# Designing a nanobody against a VapC family toxin

The target was a VapC family toxin of a type II toxin-antitoxin system from Sphingomonadales.

Target sequence: MIIIDTSTWVDHFRGIDTLLDSPPVQSVRRLLHPFVYGELLLSGLPKNSAVREILQDLQMAPIAEPSEVAAFIEWAGLAGTGVGYVDAHLLVSARMLENGRLLTQDRNLMAQAQRLDMAYQP

Starting nanobody (both chains are numbered sequentially, without antibody numbering conventions): QVQLVESGGGLVQAGGSLRLSCTASGRSFLLLDMAWFRQAPGKEREFLATVTANTGTTYYMDSVKGRFTISRDKGKNTVYLQMDSLKPEDTAVYYCTAGWSVDDPPEYWGQGTQVTVSS

Predicted complex (target, then binder):
Amino acid sequence: MIIIDTSTWVDHFRGIDTLLDSPPVQSVRRLLHPFVYGELLLSGLPKNSAVREILQDLQMAPIAEPSEVAAFIEWAGLAGTGVGYVDAHLLVSARMLENGRLLTQDRNLMAQAQRLDMAYQP
Amino acid sequence: QVQLVESGGGLVQAGGSLRLSCTASGRSFLLLDMAWFRQAPGKEREFLATVTANTGTTYYMDSVKGRFTISRDKGKNTVYLQMDSLKPEDTAVYYCTAGWSVDDPPEYWGQGTQVTVSS
């Protein structure tokens, strides 16, 4: 199972790349994180009906409690790494899943996901 | 906060089998690596096996590999240790543990359950 970060969805919507259409990404179960969905709504979703249908059909990822995310931030040493609070939520939510991984193209988040053995690298 | 409760210890004949269970309280069970340790009389605590939080990957010390099997049921907040082909030297107190990584000292320990293997 994979969680896809906000910037990767935005790049897809804007046609910057075809990563989300690729066989490695299409062959795995993709979960929509509720905070990613909120950020996508705030960024303005395009009128592309295929993208909206993809989002509507996705299962939602679990949300960790703020105290669990805080403990993870401290244990994983995420302070000063350039990882944001929503990104930390994505990492913890992926860790809650069986074989959960994070798909991201953000360099800071990718570095931390790789270090924590949580990166999805198609 | 996590509380760990072991069960299933007891007396068993050499060559026999035993299944230990460890039930975790609290939500942190989903986020933590789980492991089993043991301490024989007069010896230091010995790591035996672990199962990772997100991937479910298992690791075993050579002394128990092939005889012991760790497994995890996230739905029941439970980790198991199936012990087969038991030997007198397996006699120890067995502890369930939880932590962010097997490479770190465990953050949480159960009270332990006694396993005694007789000749």

Every structure and outcome below is a computer prediction, and none has been confirmed by experiment.

1. The first round made the swap Leu31Met in the nanobody's CDR1, which was computed to be strongly favorable. The starting design had no reliably predicted placement on the target. Met31 settled against the target's Glu68, Val92, Arg95 and Met96, and its backbone hydrogen-bonded to Arg95. An unbranched, flexible side chain probably fitted among these helical residues better than leucine did. This design became the baseline.

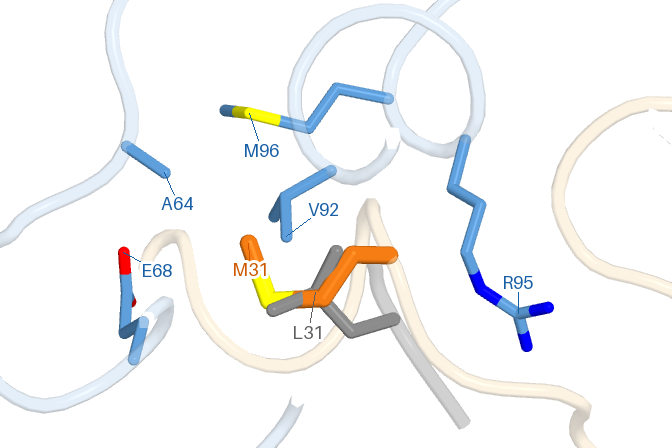
Leu31Met near the target's Glu68, Val92, Arg95 and Met96, with the old side chain in gray, the new one in orange and target residues in blue. Each close-up shows one of several predicted models, with close polar atoms joined by dashes; the text follows the consensus of the predictions, so the two can differ.

2. Ser28His in CDR1 and Thr55Met in CDR2 were together computed to be favorable. Ser28 had hydrogen-bonded to the target's Glu68 through both backbone and side chain; His28 kept a side-chain bond and added packing. Thr55 had only grazed the target's Asn99, Arg101 and Asp117, whereas the longer Met55 lay against Arg101. The nanobody's Arg27 lost its packing on the target's Met96. Either swap could have supplied the gain, and both entered the baseline.

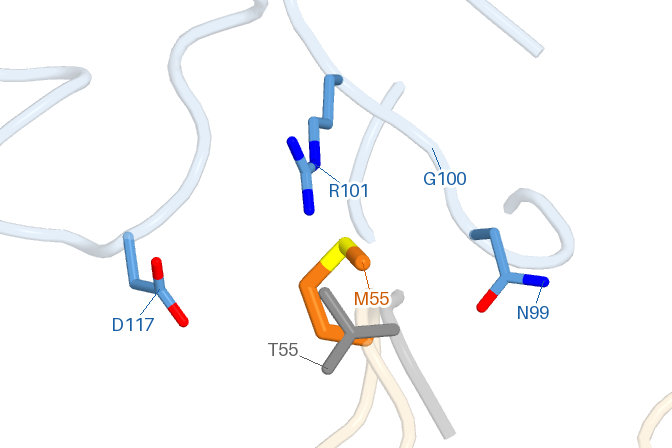
Thr55Met beside the target's Asn99, Gly100, Arg101 and Asp117.

3. Pairing Met55Gly with Trp100Phe in CDR3 was computed to be strongly unfavorable. Gly55 gave up the packing on the target's Arg101. Phe100 still met the target's Ala71, Phe72 and Trp75 and kept a backbone hydrogen bond to Arg95, but the smaller ring no longer packed on that arginine. The nanobody's Asn54 also traded its Arg95 packing and its backbone bonds to the target's Asn99 and Gly100 for other hydrogen bonds. Neither swap could be blamed alone, and both were dropped.

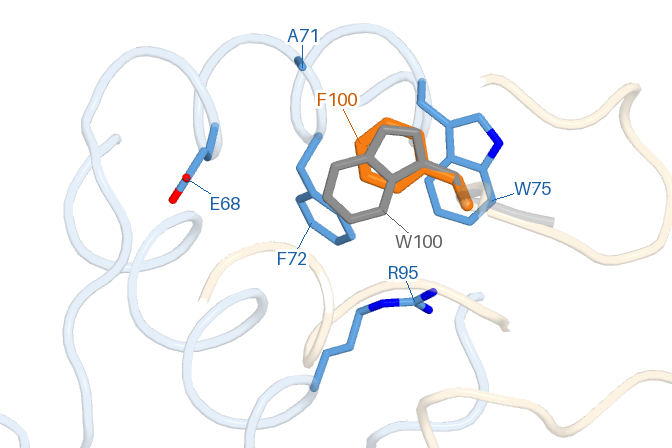
Trp100Phe with the target's Ala71, Phe72, Trp75 and Arg95.

4. Arg27Met in CDR1 was computed to be unfavorable. Arg27 had hydrogen-bonded to the backbone of the target's Ile63, which a methionine side chain cannot do in the same way. Met27 rested on the target's Met96 instead, apparently too little compensation, so arginine stayed.

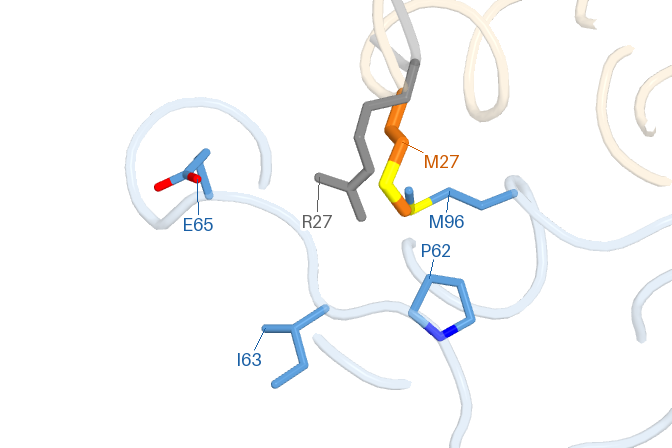
Arg27Met near the target's Ile63, Glu65 and Met96.

5. The combination of Asp33Thr in CDR1 and Met55Phe was computed to be highly unfavorable. Asp33 had formed a salt bridge with the target's Arg95, which neutral Thr33 hardly reached. Phe55 packed on the target's Asp117 as well as Arg101, but the nanobody's Asn54 and Trp100 both stopped packing on Arg95, and Asn54 lost a backbone bond. Weakened contact around Arg95 was a plausible cause, although the swaps were not separated. Neither was kept.

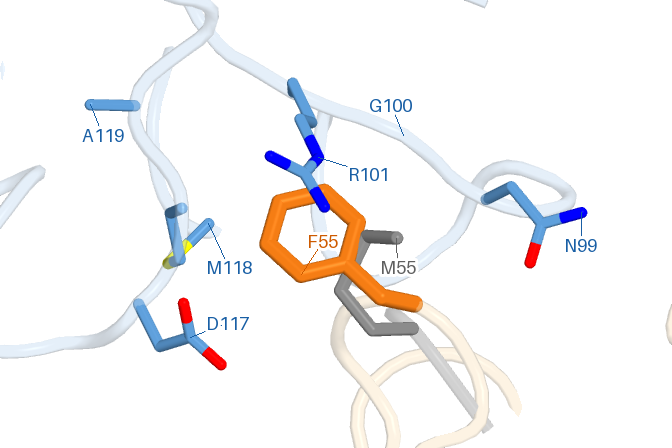
Met55Phe near the target's Asn99, Arg101 and Asp117.

6. For Asn54Glu in CDR2, the computed effect was strongly unfavorable. Asn54 had packed on the target's Arg95, paired backbone to backbone with Asn99 and Gly100, and hydrogen-bonded to the backbone of Asp117. With glutamate, the nanobody had no dependable placement. A longer, charged side chain may have been hard to accommodate so near the target's main chain, and the baseline stood.

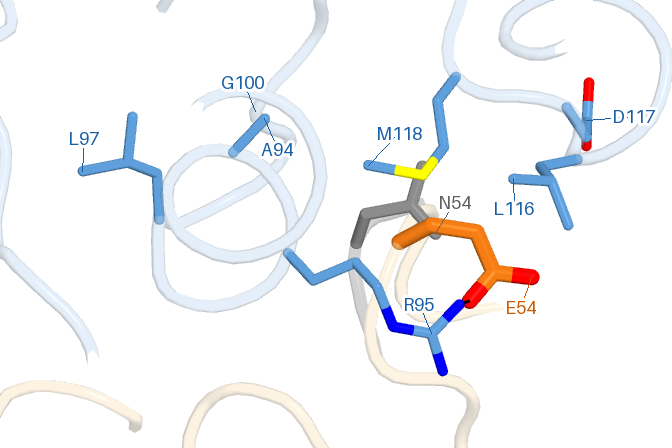
Asn54Glu among the target's Arg95, Leu97, Gly100 and Asp117.

7. Asp104Lys in CDR3 was computed to be unfavorable by a wide margin and was rejected. Asp104 had hydrogen-bonded to the target's Trp75, whose ring NH suits a carboxylate partner. Lysine cannot accept that bond and made no lasting contact with the target. The nanobody's Arg27 regained its packing on the target's Met96, evidently without making up the loss.

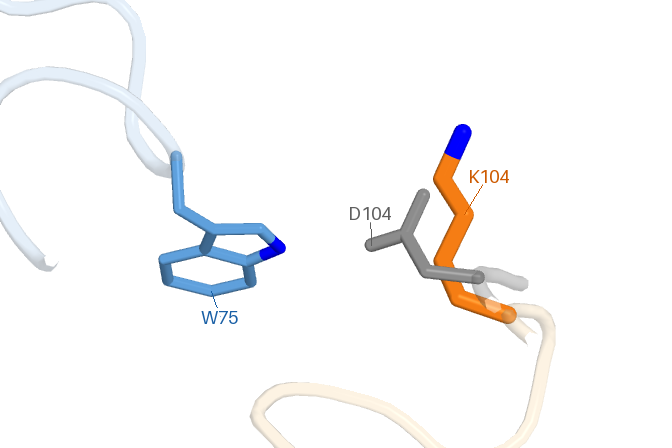
Asp104Lys beside the target's Trp75.

8. The swap Leu30Glu in CDR1 was computed to be very unfavorable. Leu30 had made a hydrophobic contact with the target's Met96, and the variant could not be placed with confidence. A carboxylate was probably a poor partner for this nonpolar side chain, and leucine was retained.

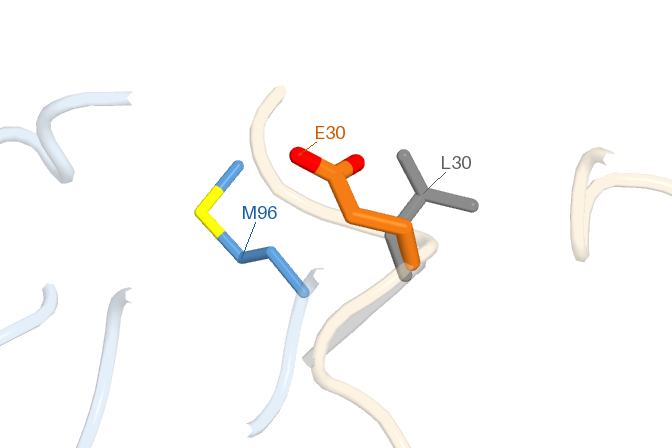
Leu30Glu beside the target's Met96, with the variant superimposed on the earlier design's pose.

9. Asp104Phe was computed to be unfavorable, though less so than lysine at this position. Phe104 replaced the hydrogen bond to the target's Trp75 with packing against it. The two swaps together suggested that aromatic contact was better than none, but that a hydrogen-bond acceptor served best. Asp104 remained.

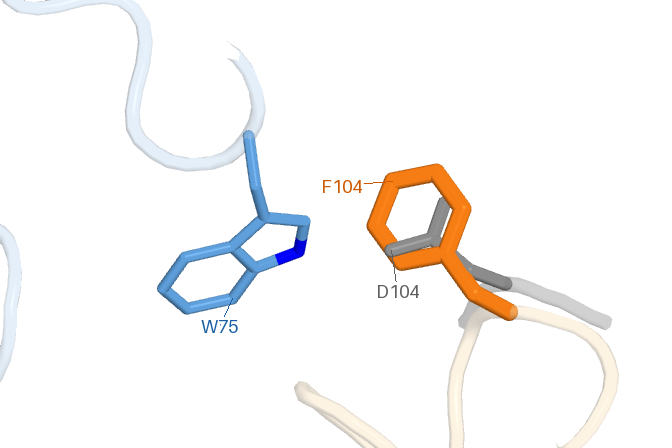
Asp104Phe beside the target's Trp75.

10. This round tested Asn54Phe, which was computed to be strongly unfavorable. The model found no convincing arrangement to replace the one in which asparagine lay along the target's backbone. Since a nonpolar ring failed as glutamate had, charge could not be the whole explanation, and limited room seemed likely. The swap was discarded.

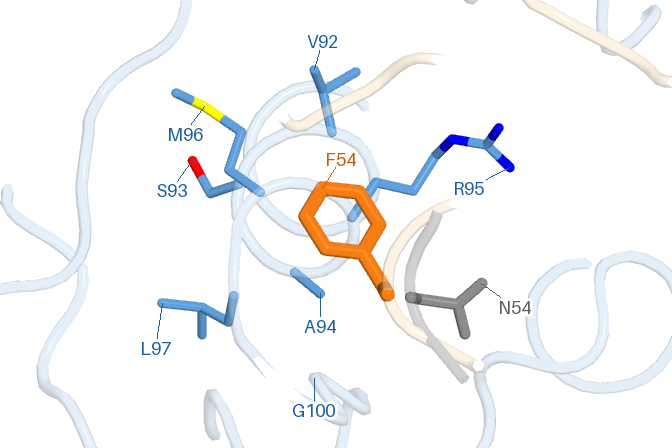
Asn54Phe near the target's Ala94, Arg95, Leu97 and Gly100, with the variant superimposed on the earlier design's pose.

11. Asn54Asp was computed to be highly unfavorable, and it too left the placement uncertain. Aspartate is about the size of asparagine, so bulk did not explain this result. It lacks the amide's hydrogen-bond donor and would put a negative charge near the backbone oxygens around the target's Asp117, a likely mismatch. The baseline was unchanged.

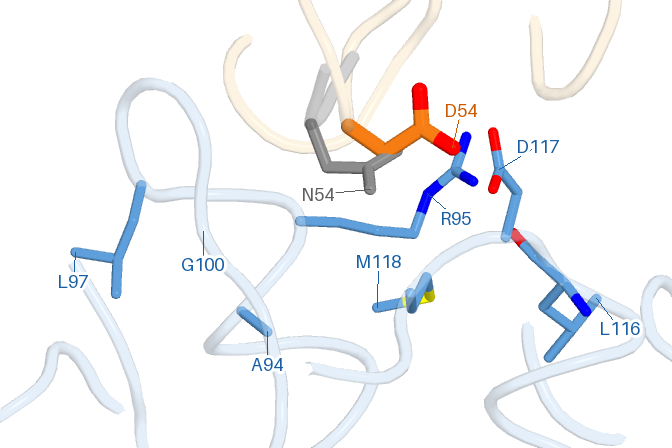
Asn54Asp among the target's Arg95, Leu97, Gly100 and Asp117.

12. The computed effect of Met31Ile was strongly unfavorable. Like the baseline's Met31, Ile31 packed on the target's Glu68, Val92 and Met96 and kept the backbone bond to Arg95; it even added packing on Arg95. Elsewhere, the nanobody's Arg27 gained a salt bridge to the target's Glu65, while Trp100 stopped packing on Arg95. These contacts did not readily explain so large a penalty, although the earlier leucine also hinted that branching fitted poorly. Methionine stayed.

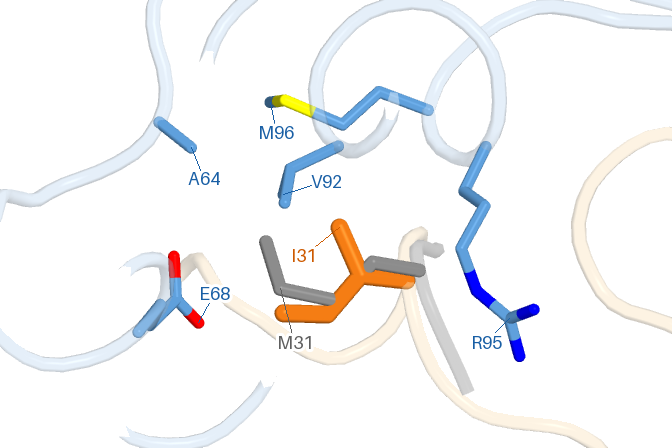
Met31Ile among the target's Glu68, Val92, Arg95 and Met96.

13. Met31Gly was computed to be unfavorable and was not adopted. Glycine preserved the backbone bond to the target's Arg95 but lost all side-chain packing, and the nanobody's Asn54 lost its bonds to the target's Gly100 and Asp117. The penalty was smaller than with isoleucine, suggesting that an empty site cost less than an ill-shaped occupant.

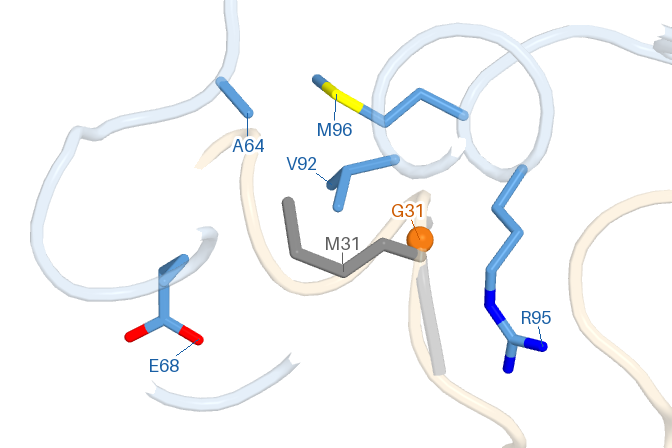
Met31Gly near the target's Glu68, Val92, Arg95 and Met96.

14. Asp33Tyr was computed to be very unfavorable. The swap replaced the salt-bridge partner of the target's Arg95 with a bulky neutral ring, and no credible placement remained. Like round 5, it was consistent with a need for negative charge here, although crowding could also have contributed. Aspartate was kept.

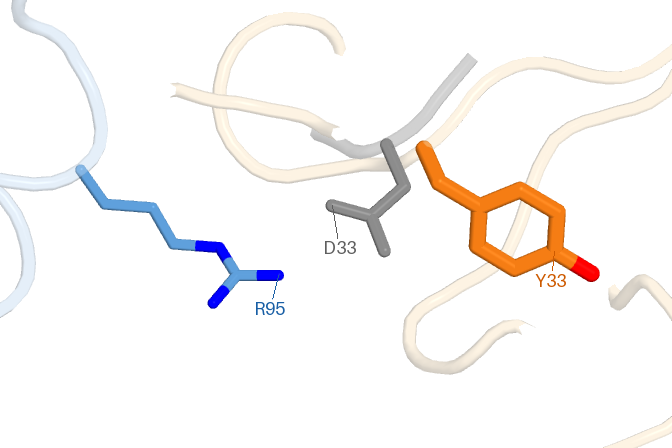
Asp33Tyr beside the target's Arg95.

15. The swap Asn54Gly was computed to be favorable. Gly54 gave up asparagine's side-chain contacts but kept the backbone bonds to the target's Asn99 and Gly100 and added one to Arg95. The neighboring Met55 of the nanobody now packed on the target's Asp117 too. This position apparently worked mainly through its backbone: neutral asparagine was tolerated, charge and bulk were not, and glycine let the loop fit most closely. This design became the baseline.

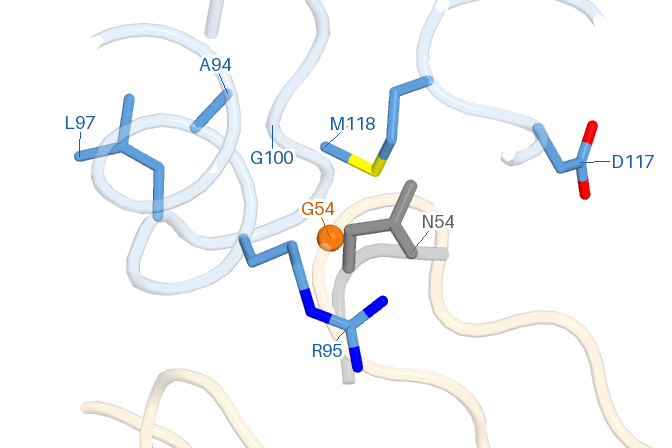
Asn54Gly among the target's Arg95, Leu97, Gly100 and Asp117.

16. Met31Arg was computed to be strongly unfavorable. In place of methionine's packing on the target's Glu68, Val92 and Met96, the variant offered no trustworthy arrangement at all. Although Glu68 might have paired with arginine, a large cation probably suited neither the nonpolar part of the site nor the target's nearby Arg95. The swap was rejected.

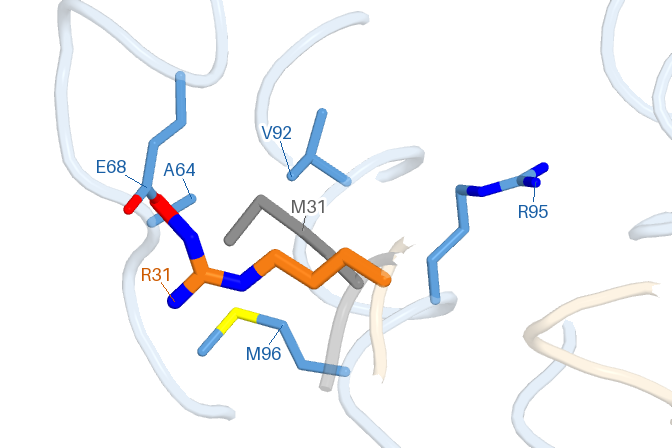
Met31Arg near the target's Glu68, Val92, Arg95 and Met96.

17. Leu32Ile in CDR1 was computed to be highly unfavorable and was dropped. Leu32 had only brushed the target's Arg95, yet the variant lost its well-defined placement. Direct contacts did not explain this. Branching closer to the backbone may have disturbed the loop carrying the nanobody's Met31 and Asp33.

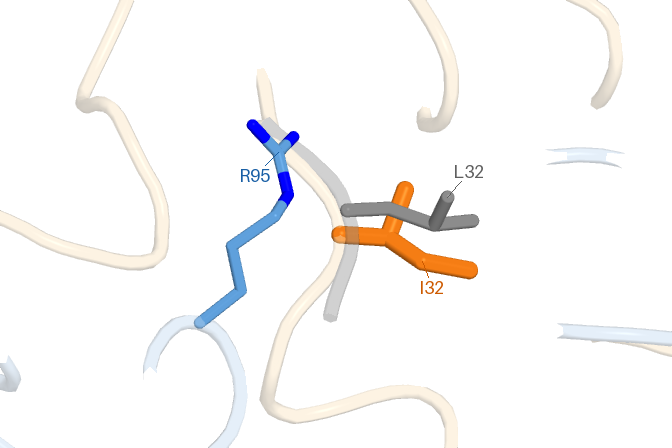
Leu32Ile near the target's Arg95, with the variant superimposed on the earlier design's pose.

The best design was the baseline from round 15, carrying Ser28His, Leu31Met, Asn54Gly and Thr55Met. It was computed to be far more favorable than the start, with a confidently predicted interface.

Final sequence: QVQLVESGGGLVQAGGSLRLSCTASGRHFLMLDMAWFRQAPGKEREFLATVTAGMGTTYYMDSVKGRFTISRDKGKNTVYLQMDSLKPEDTAVYYCTAGWSVDDPPEYWGQGTQVTVSS

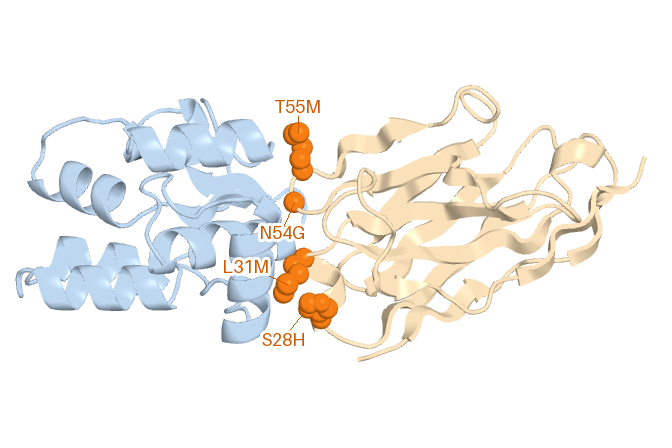
The whole final complex, with the target in pale blue, the nanobody in pale orange and side chains that differ from the start as orange spheres.

The predictions favor a binder that surrounds the target's Arg95. In this nanobody, Asp33 supplied an opposite charge, Ala53 and Trp100 supplied packing, and Met31, Gly54, Trp100 and the framework residue Lys74 supplied hydrogen bonds. At binder position 31, they favor a flexible, unbranched, nonpolar side chain against the target's Glu68, Val92 and Met96, with hydrophobic Leu30 alongside. At position 54, they favor glycine, whose backbone can pair with the target's Arg95, Asn99 and Gly100.

Around this center, the predictions favor a donor at binder position 27 for the backbone of the target's Ile63, and an acceptor at 104 for the target's Trp75. The binder's Trp100 covered the target's Ala71, Phe72 and Trp75, His28 met Glu68, and Met55 lay on Arg101 and Asp117, though none of these three was tested alone. The changes to avoid are branching, charge or an empty site at 31, charge or bulk at 54, an acid at 30, loss of the acids at 33 and 104, and even the conservative move from leucine to isoleucine at 32.